Shaping a minibinder for ribosomal protein bL27

The target is the large ribosomal subunit protein bL27 from Mycoplasma: MFDLQFFASKKGVGSTKNGRDSRPKYRGAKLSDGQFTNAGQIIYRQKGNVIYPGKNVGQGNDFTLFALKSGWVRYEPFGKGKKRVLVLENR

The starting design is a 63-residue minibinder: QEFPLYFYDPNGGPYSYEQFIKMLENWLEYLEGKDGDEYYEEMREVVREFIKEVKEKYEKLKQ

In silico complex, binder last:
Amino acid sequence: MFDLQFFASKKGVGSTKNGRDSRPKYRGAKLSDGQFTNAGQIIYRQKGNVIYPGKNVGQGNDFTLFALKSGWVRYEPFGKGKKRVLVLENR
Amino acid sequence: QEFPLYFYDPNGGPYSYEQFIKMLENWLEYLEGKDGDEYYEEMREVVREFIKEVKEKYEKLKQ
């Protein structure tokens, strides 16, 4: 079921947000360790290589990590002080 | 009739098919710069096949 933005077209109901900081929504893990992903899903958004691409994971110019195959997400250590994420086709 | 790609994060600004194809092509170019490793050969094929699938779906949606 596709969820159209019903709220976006409501008349004048801009939920007024205080002058506080914006909601964090562009960085961090979008899929957790052990979670299933489909090919093409975004796994992790970042500003630089906090997490590195592993097997079956690609990276865009904005450092976003995305799945190249369907499977299960796994985060693991990668060298000294680094982490990588990979997609396991089998459990 | 445009399906949002399930593979996009709506809160993070979903990618269009064209943007995703570009991301895949850029990644393939990176992998093509890596030689002599069976792993990179395998990953290049994975990316090439995925690009083909995405492009085929995109062409069908343009109707």
């Amino acid at each position: 079921m596709f969820d159209l933005q019903f709220f976006a077209s409501k008349k004048g109901v801009g939920s007024t947000k205080n002058g506080r900081d914006s909601r964090p929504k562009y960085r961090g893990a979008k899929l957790s360790d052990g979670q299933f992903t489909n090919a093409g899903q975004i796994i992790y958004r970042q500003k630089g290589n906090v997490i590195y691409p592993g097997k079956n994971v690609g990276q865009g110019n904005d450092f976003t990590l995305f799945a190249l195959k369907s499977g299960w997400v796994r985060y693991e250590p990668f060298g000294k002080g680094k982490k990588r994420v990979l997609v396991l086709e089998n459990r | 009739q445009e399906f949002p790609l399930y593979f996009y994060d709506p809160n993070g600004g979903p990618y269009s098919y064209e943007q995703f194809i570009k991301m895949l092509e850029n990644w393939l170019e990176y992998l093509e710069g890596k030689d002599g490793d069976e792993y990179y050969e395998e990953m290049r094929e994975v990316v090439r096949e995925f690009i083909k699938e995405v492009k085929e779906k995109y062409e069908k949606l343009k109707q």

The site combines a strand surface, including the target's G58, Q59, F66 and A67, with loops bearing A39, G40, K55 and L68. The binder meets it with an N-terminal loop and two helices. All structures and binding effects here are predicted by computation, and none is measured. Each candidate is compared with the parent sequence, the best design so far, and substitutions always refer to the binder.

The first candidate is Y39→F/V46→F, both in helix 2, where Y39 rests against the target's K55 and V46 against L68 and K69. It ranks far lower, with no reliable bound structure. Crowding from a ring at position 46 or the missing tyrosine hydroxyl could be responsible.

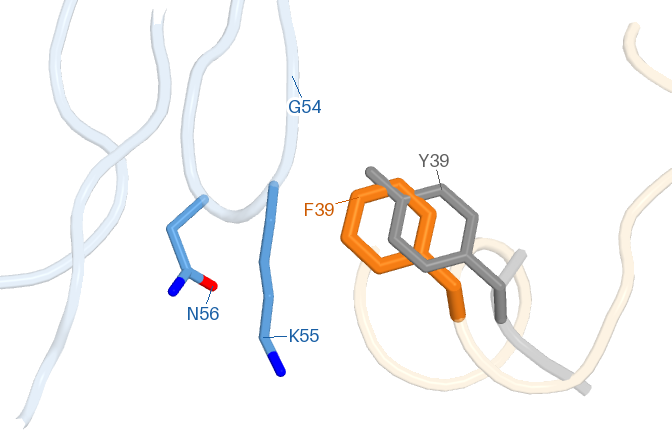
Y39→F near the target's G54, K55 and N56, with the old side chain gray, the new one orange and target residues blue. The close-ups each come from a single predicted structure, whose polar contacts are dashed; some don't hold up in repeat predictions, and the text doesn't count them.

In M23→L/Y39→Q/V47→F, the original residues touch the target's F66 (from helix 1), K55 and L68, respectively. The combination is predicted to be severely damaging. No dependable pose emerges, so the cost cannot be divided among the substitutions.

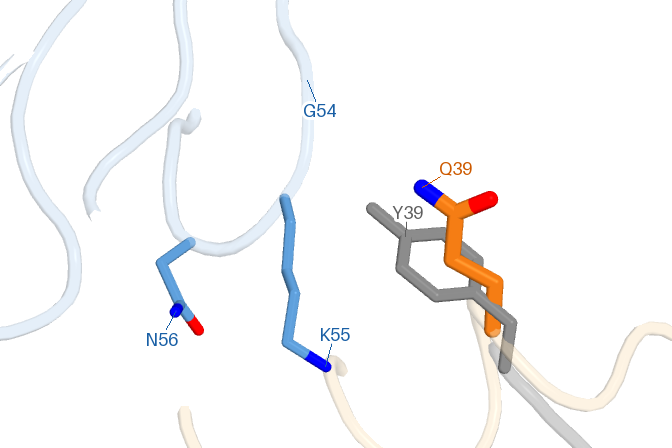
Y39→Q near the target's G54, K55 and N56, with the variant overlaid on the parent's pose.

W27→Y/V46→A shrinks the helix 1 tryptophan lying across the target's P53, G58 and Q59, along with the valine beside L68 and K69. This candidate ranks much lower. Its placement is uncertain, plausibly because both helices give up nonpolar surface.

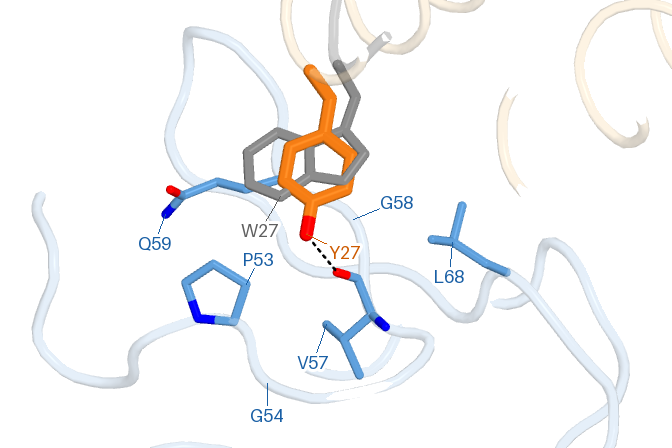
W27→Y near the target's P53, G58, Q59 and L68.

Next comes F3→Y/Y8→W/V46→I. In the binder's loop, F3 has no lasting contact and Y8 grazes the target's I42, while V46 meets L68 and K69. The result ranks lower. I46 keeps its partners, W8 reaches the target's A8 and S9, and the binder's D9 gains a salt bridge to R45. However, the pose moves, separating the binder's Y6 from Q41 and Y39 from K55, which may outweigh the gains.

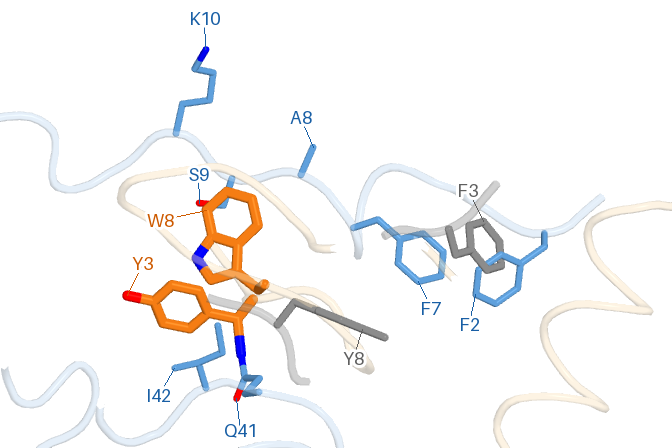
Y8→W and F3→Y, with the target's A8, S9, Q41 and I42.

F7→I/Y15→F alters loop residues that respectively touch the target's G40 and hydrogen-bond to D62 and T64. The pair is predicted to be damaging. I7 still meets G40, but F15, lacking a hydroxyl, loses steady contact. The binder shifts, gaining contacts with R45 and G60 while releasing K55. The lost hydrogen bonds are a likely cause.

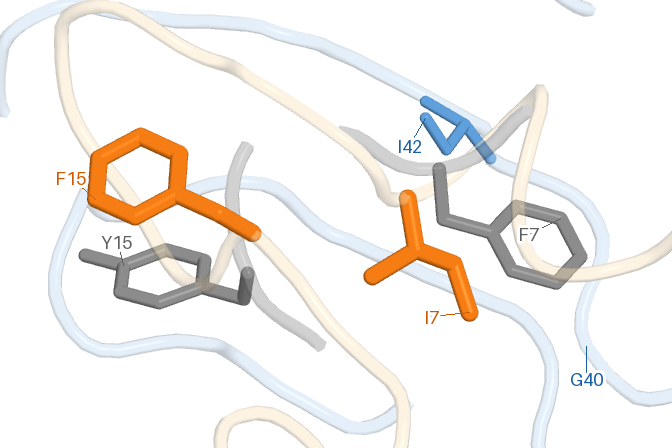
F7→I and Y15→F near the target's G40 and I42, with the parent overlaid on the new pose.

Y15→L/L24→E/N26→Q changes that same tyrosine and two helix 1 residues: L24, against the target's F66, and N26, brushing N61. It ranks far lower and yields no trustworthy complex. Besides removing the hydroxyl, it puts a charge where an aromatic ring probably needs a nonpolar partner.

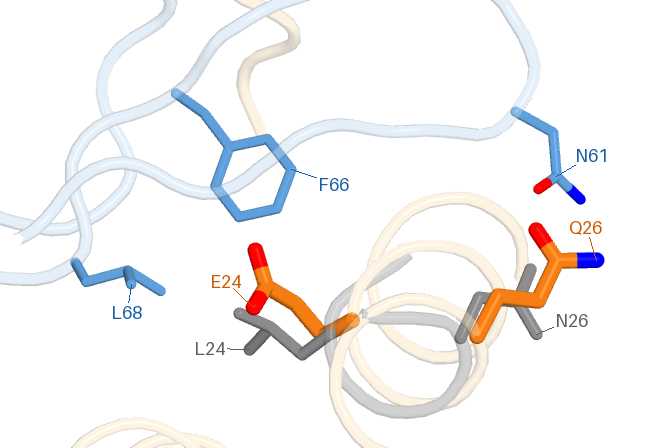
L24→E and N26→Q near the target's N61, F66 and L68, with the variant overlaid on the parent's pose.

F3→W/Y15→F/L24→R revisits the uninvolved F3, the tyrosine bonded to the target's D62 and T64, and the leucine on F66. The predicted damage is again large, and the pose is unresolved. Positive charge may suit position 24 no better than negative, though Y15 is lost in both cases.

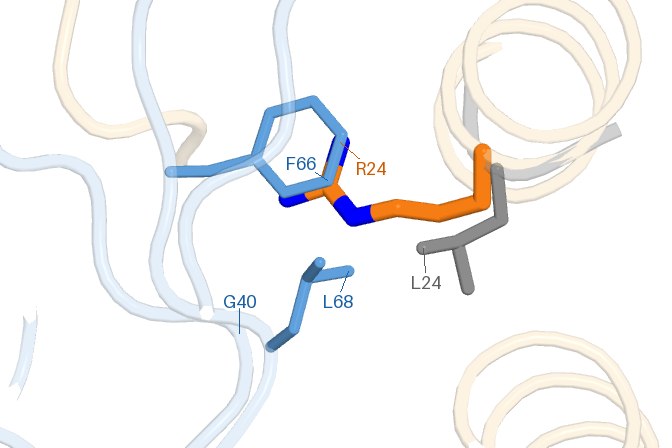
L24→R near the target's G40, F66 and L68, with the variant overlaid on the parent's pose.

V47→T/F50→L acts on helix 2, where both residues touch the target's L68 and F50 also covers A39 and G40. This is predicted to be strongly advantageous and becomes the parent sequence. T47 only skims L68, while L50 stays against it. The pose shifts, and the binder's W27 now reaches L68 as Y6 leaves Q41. A smaller residue at 50 may let the helices settle better, although neither substitution is tested alone.

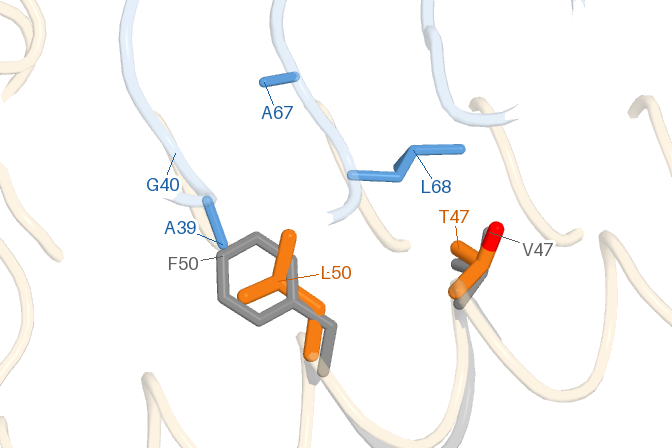
F50→L and V47→T near the target's A39, G40, A67 and L68.

Y8→R/W27→Y replaces the tyrosine grazing the target's I42 and the tryptophan now spanning P53, G58, Q59 and L68. It ranks far below the new parent. R8 stays marginal. Y27 hydrogen-bonds to the backbone of V57 and adds F66 but loses P53, and the binder's Y6 gains N38 and Q41. These additions apparently cannot replace the broader tryptophan ring.

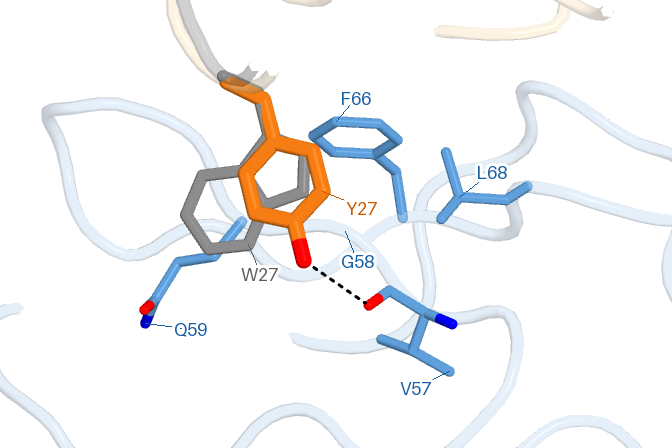
W27→Y near the target's V57, G58, Q59, F66 and L68, with the parent overlaid on the new pose.

F3→D/W27→Y pairs the same tryptophan substitution with one at a loop position that has no steady partner. Heavy damage is predicted. D3 stays unengaged, and Y27 retains only the target's G58 and Q59, pointing to lost coverage of P53 and L68.

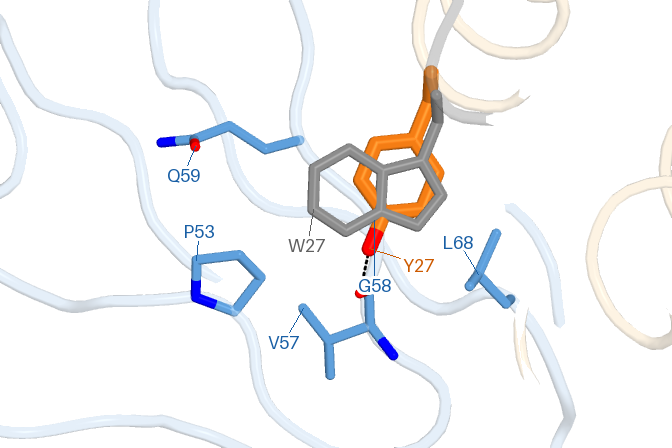
W27→Y near the target's P53, V57, G58, Q59 and L68.

F3→L/N11→Y/W27→Y changes those two positions plus N11, a loop residue hydrogen-bonded to the backbone of the target's P24. The candidate ranks lower. L3 brushes A39, Y11 trades the hydrogen bond for contact with the target's Y26, and the binder's M23 reaches T64. Y27 bonds to V57's backbone but again misses P53 and L68, a probable cost.

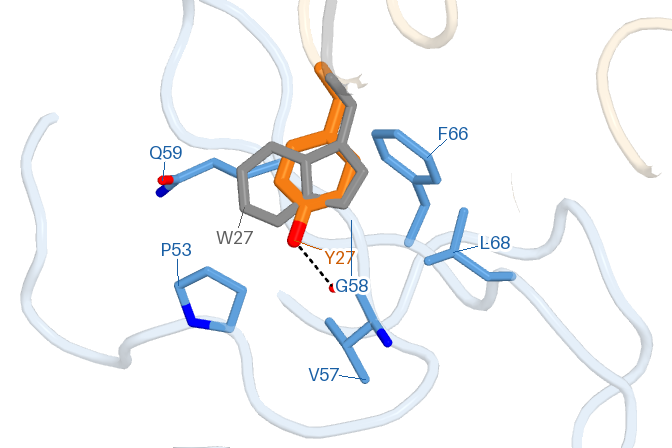
W27→Y among the target's P53, V57, G58, Q59, F66 and L68.

F20→W/M23→I/L24→E reworks the helix 1 residues around the target's F66, with F20 also touching G40. It ranks far lower, without a credible docking position. Extra bulk, altered branching and buried charge could each disturb this nonpolar cluster.

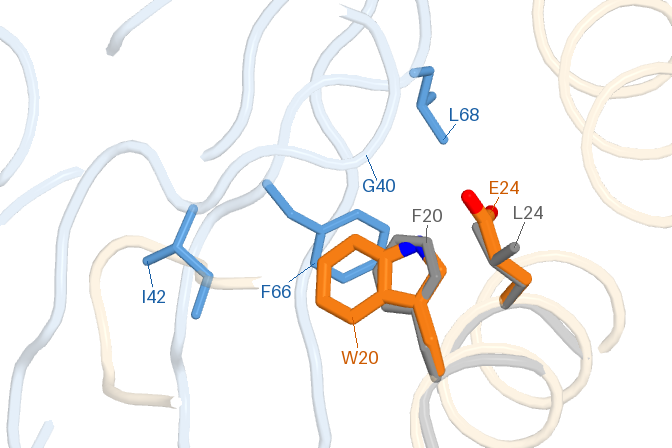
F20→W and L24→E near the target's G40, I42, F66 and L68, with the variant overlaid on the parent's pose.

L5→P/L24→V/G36→D changes the leucine on the target's F66 and two loop residues without steady contacts. It ranks higher and takes over as the parent sequence. V24 keeps F66, while P5 and D36 remain unengaged. The binder's T47 now sits firmly against L68, and L50 gains A39 and G40. A compact nonpolar residue at 24 may permit a closer fit, but the loop substitutions could also contribute.

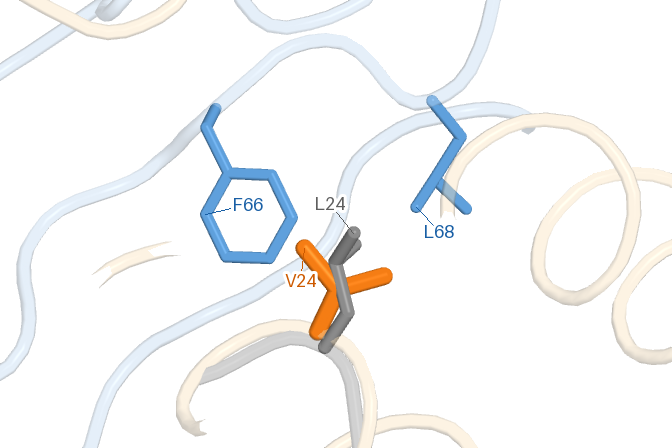
L24→V near the target's F66 and L68.

In P14→E/W27→Y/E59→K, the loop's P14 lightly contacts the target's R45, W27 spans P53, G58, Q59 and L68, and E59 in helix 2 has no steady partner. The set is predicted to be damaging. E14 forms salt bridges with K30 and R45, K59 stays free, and the binder's M43 trades N56 for L68. Y27 loses P53, as in every resolved complex carrying it, which suggests that this contact matters.

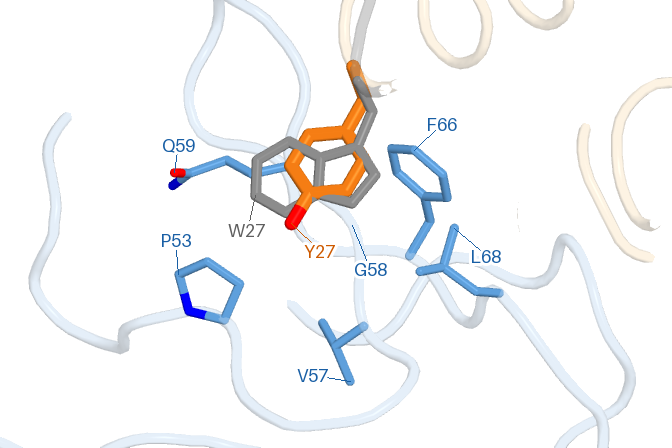
W27→Y beside the target's P53, G58, Q59 and L68.

Y6→F/F7→L/P14→V is confined to the loop. In the current parent, Y6 touches the target's G40, F7 has no lasting contact, and P14 skims R45. These substitutions are predicted to be tolerated, ranking about level, and the parent stays. F6 keeps G40, L7 grazes it, and V14 loses contact. The hydroxyl at position 6 seems dispensable.

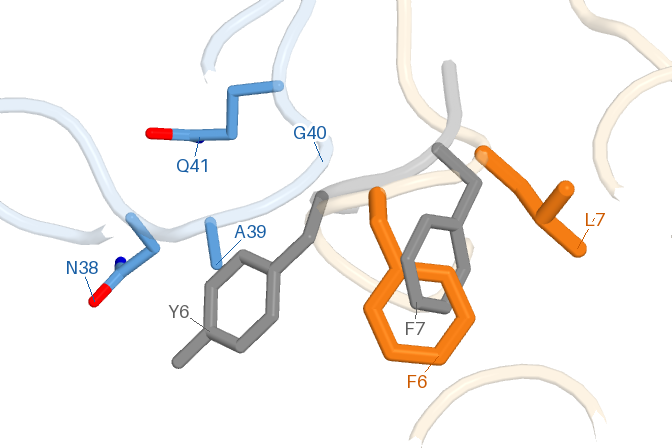
Y6→F and F7→L near the target's N38, A39, G40 and Q41.

Y6→F/L50→F changes the tyrosine on the target's G40 and the leucine touching A39, G40, F66 and L68. It ranks lower. F6 only brushes G40, F50 loses F66, and the binder's W27 and T47 both leave L68. Since Y6→F was tolerated in the previous combination, the ring at 50 is the likelier cause, perhaps holding its neighbors away from the target.

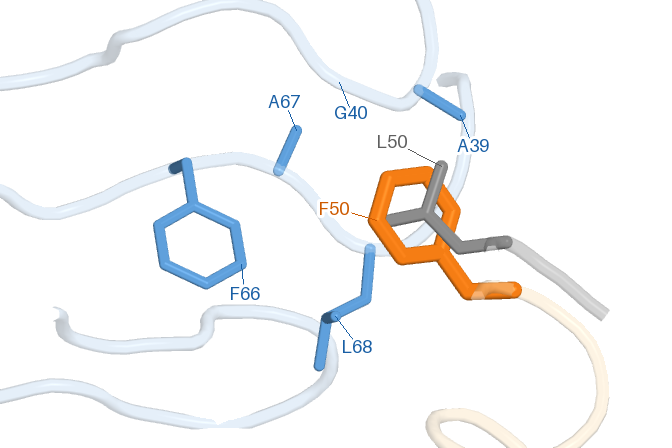
L50→F near the target's A39, G40, F66, A67 and L68.

The best design overall carries L5→P/L24→V/G36→D/V47→T/F50→L. It ranks far higher than the start, and its interface is predicted with confidence: QEFPPYFYDPNGGPYSYEQFIKMVENWLEYLEGKDDDEYYEEMREVTRELIKEVKEKYEKLKQ

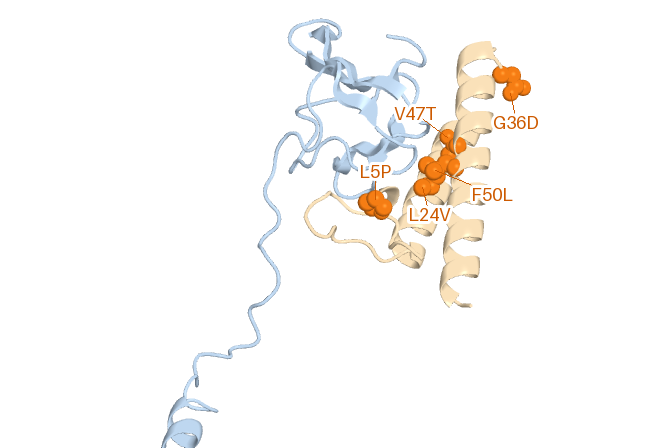
The final complex, with the target pale blue, the binder pale orange and side chains that differ from the start as orange spheres.

The predictions favor a closely fitted, mostly nonpolar surface around the target's F66 and L68. Binder residues F20, M23 and V24 surround F66, while V46, T47 and L50 meet L68, with leucine apparently suiting position 50 better than phenylalanine. Tryptophan is preferred at 27, where it stretches from P53 across G58 and Q59 to L68. Around this core, the binder's Y15 hydrogen-bonds to R45, D62 and T64, D9 pairs with K25, and Y39, E42 and M43 engage K55, with E42 supplying a salt bridge.

Although every substitution was tested in combination, the predictions argue against charge at 24, tyrosine at 27, removing the hydroxyl at 15, and aromatic bulk at 46, 47 or 50. They favor preserving the central fit over adding salt bridges or hydrogen bonds at its expense.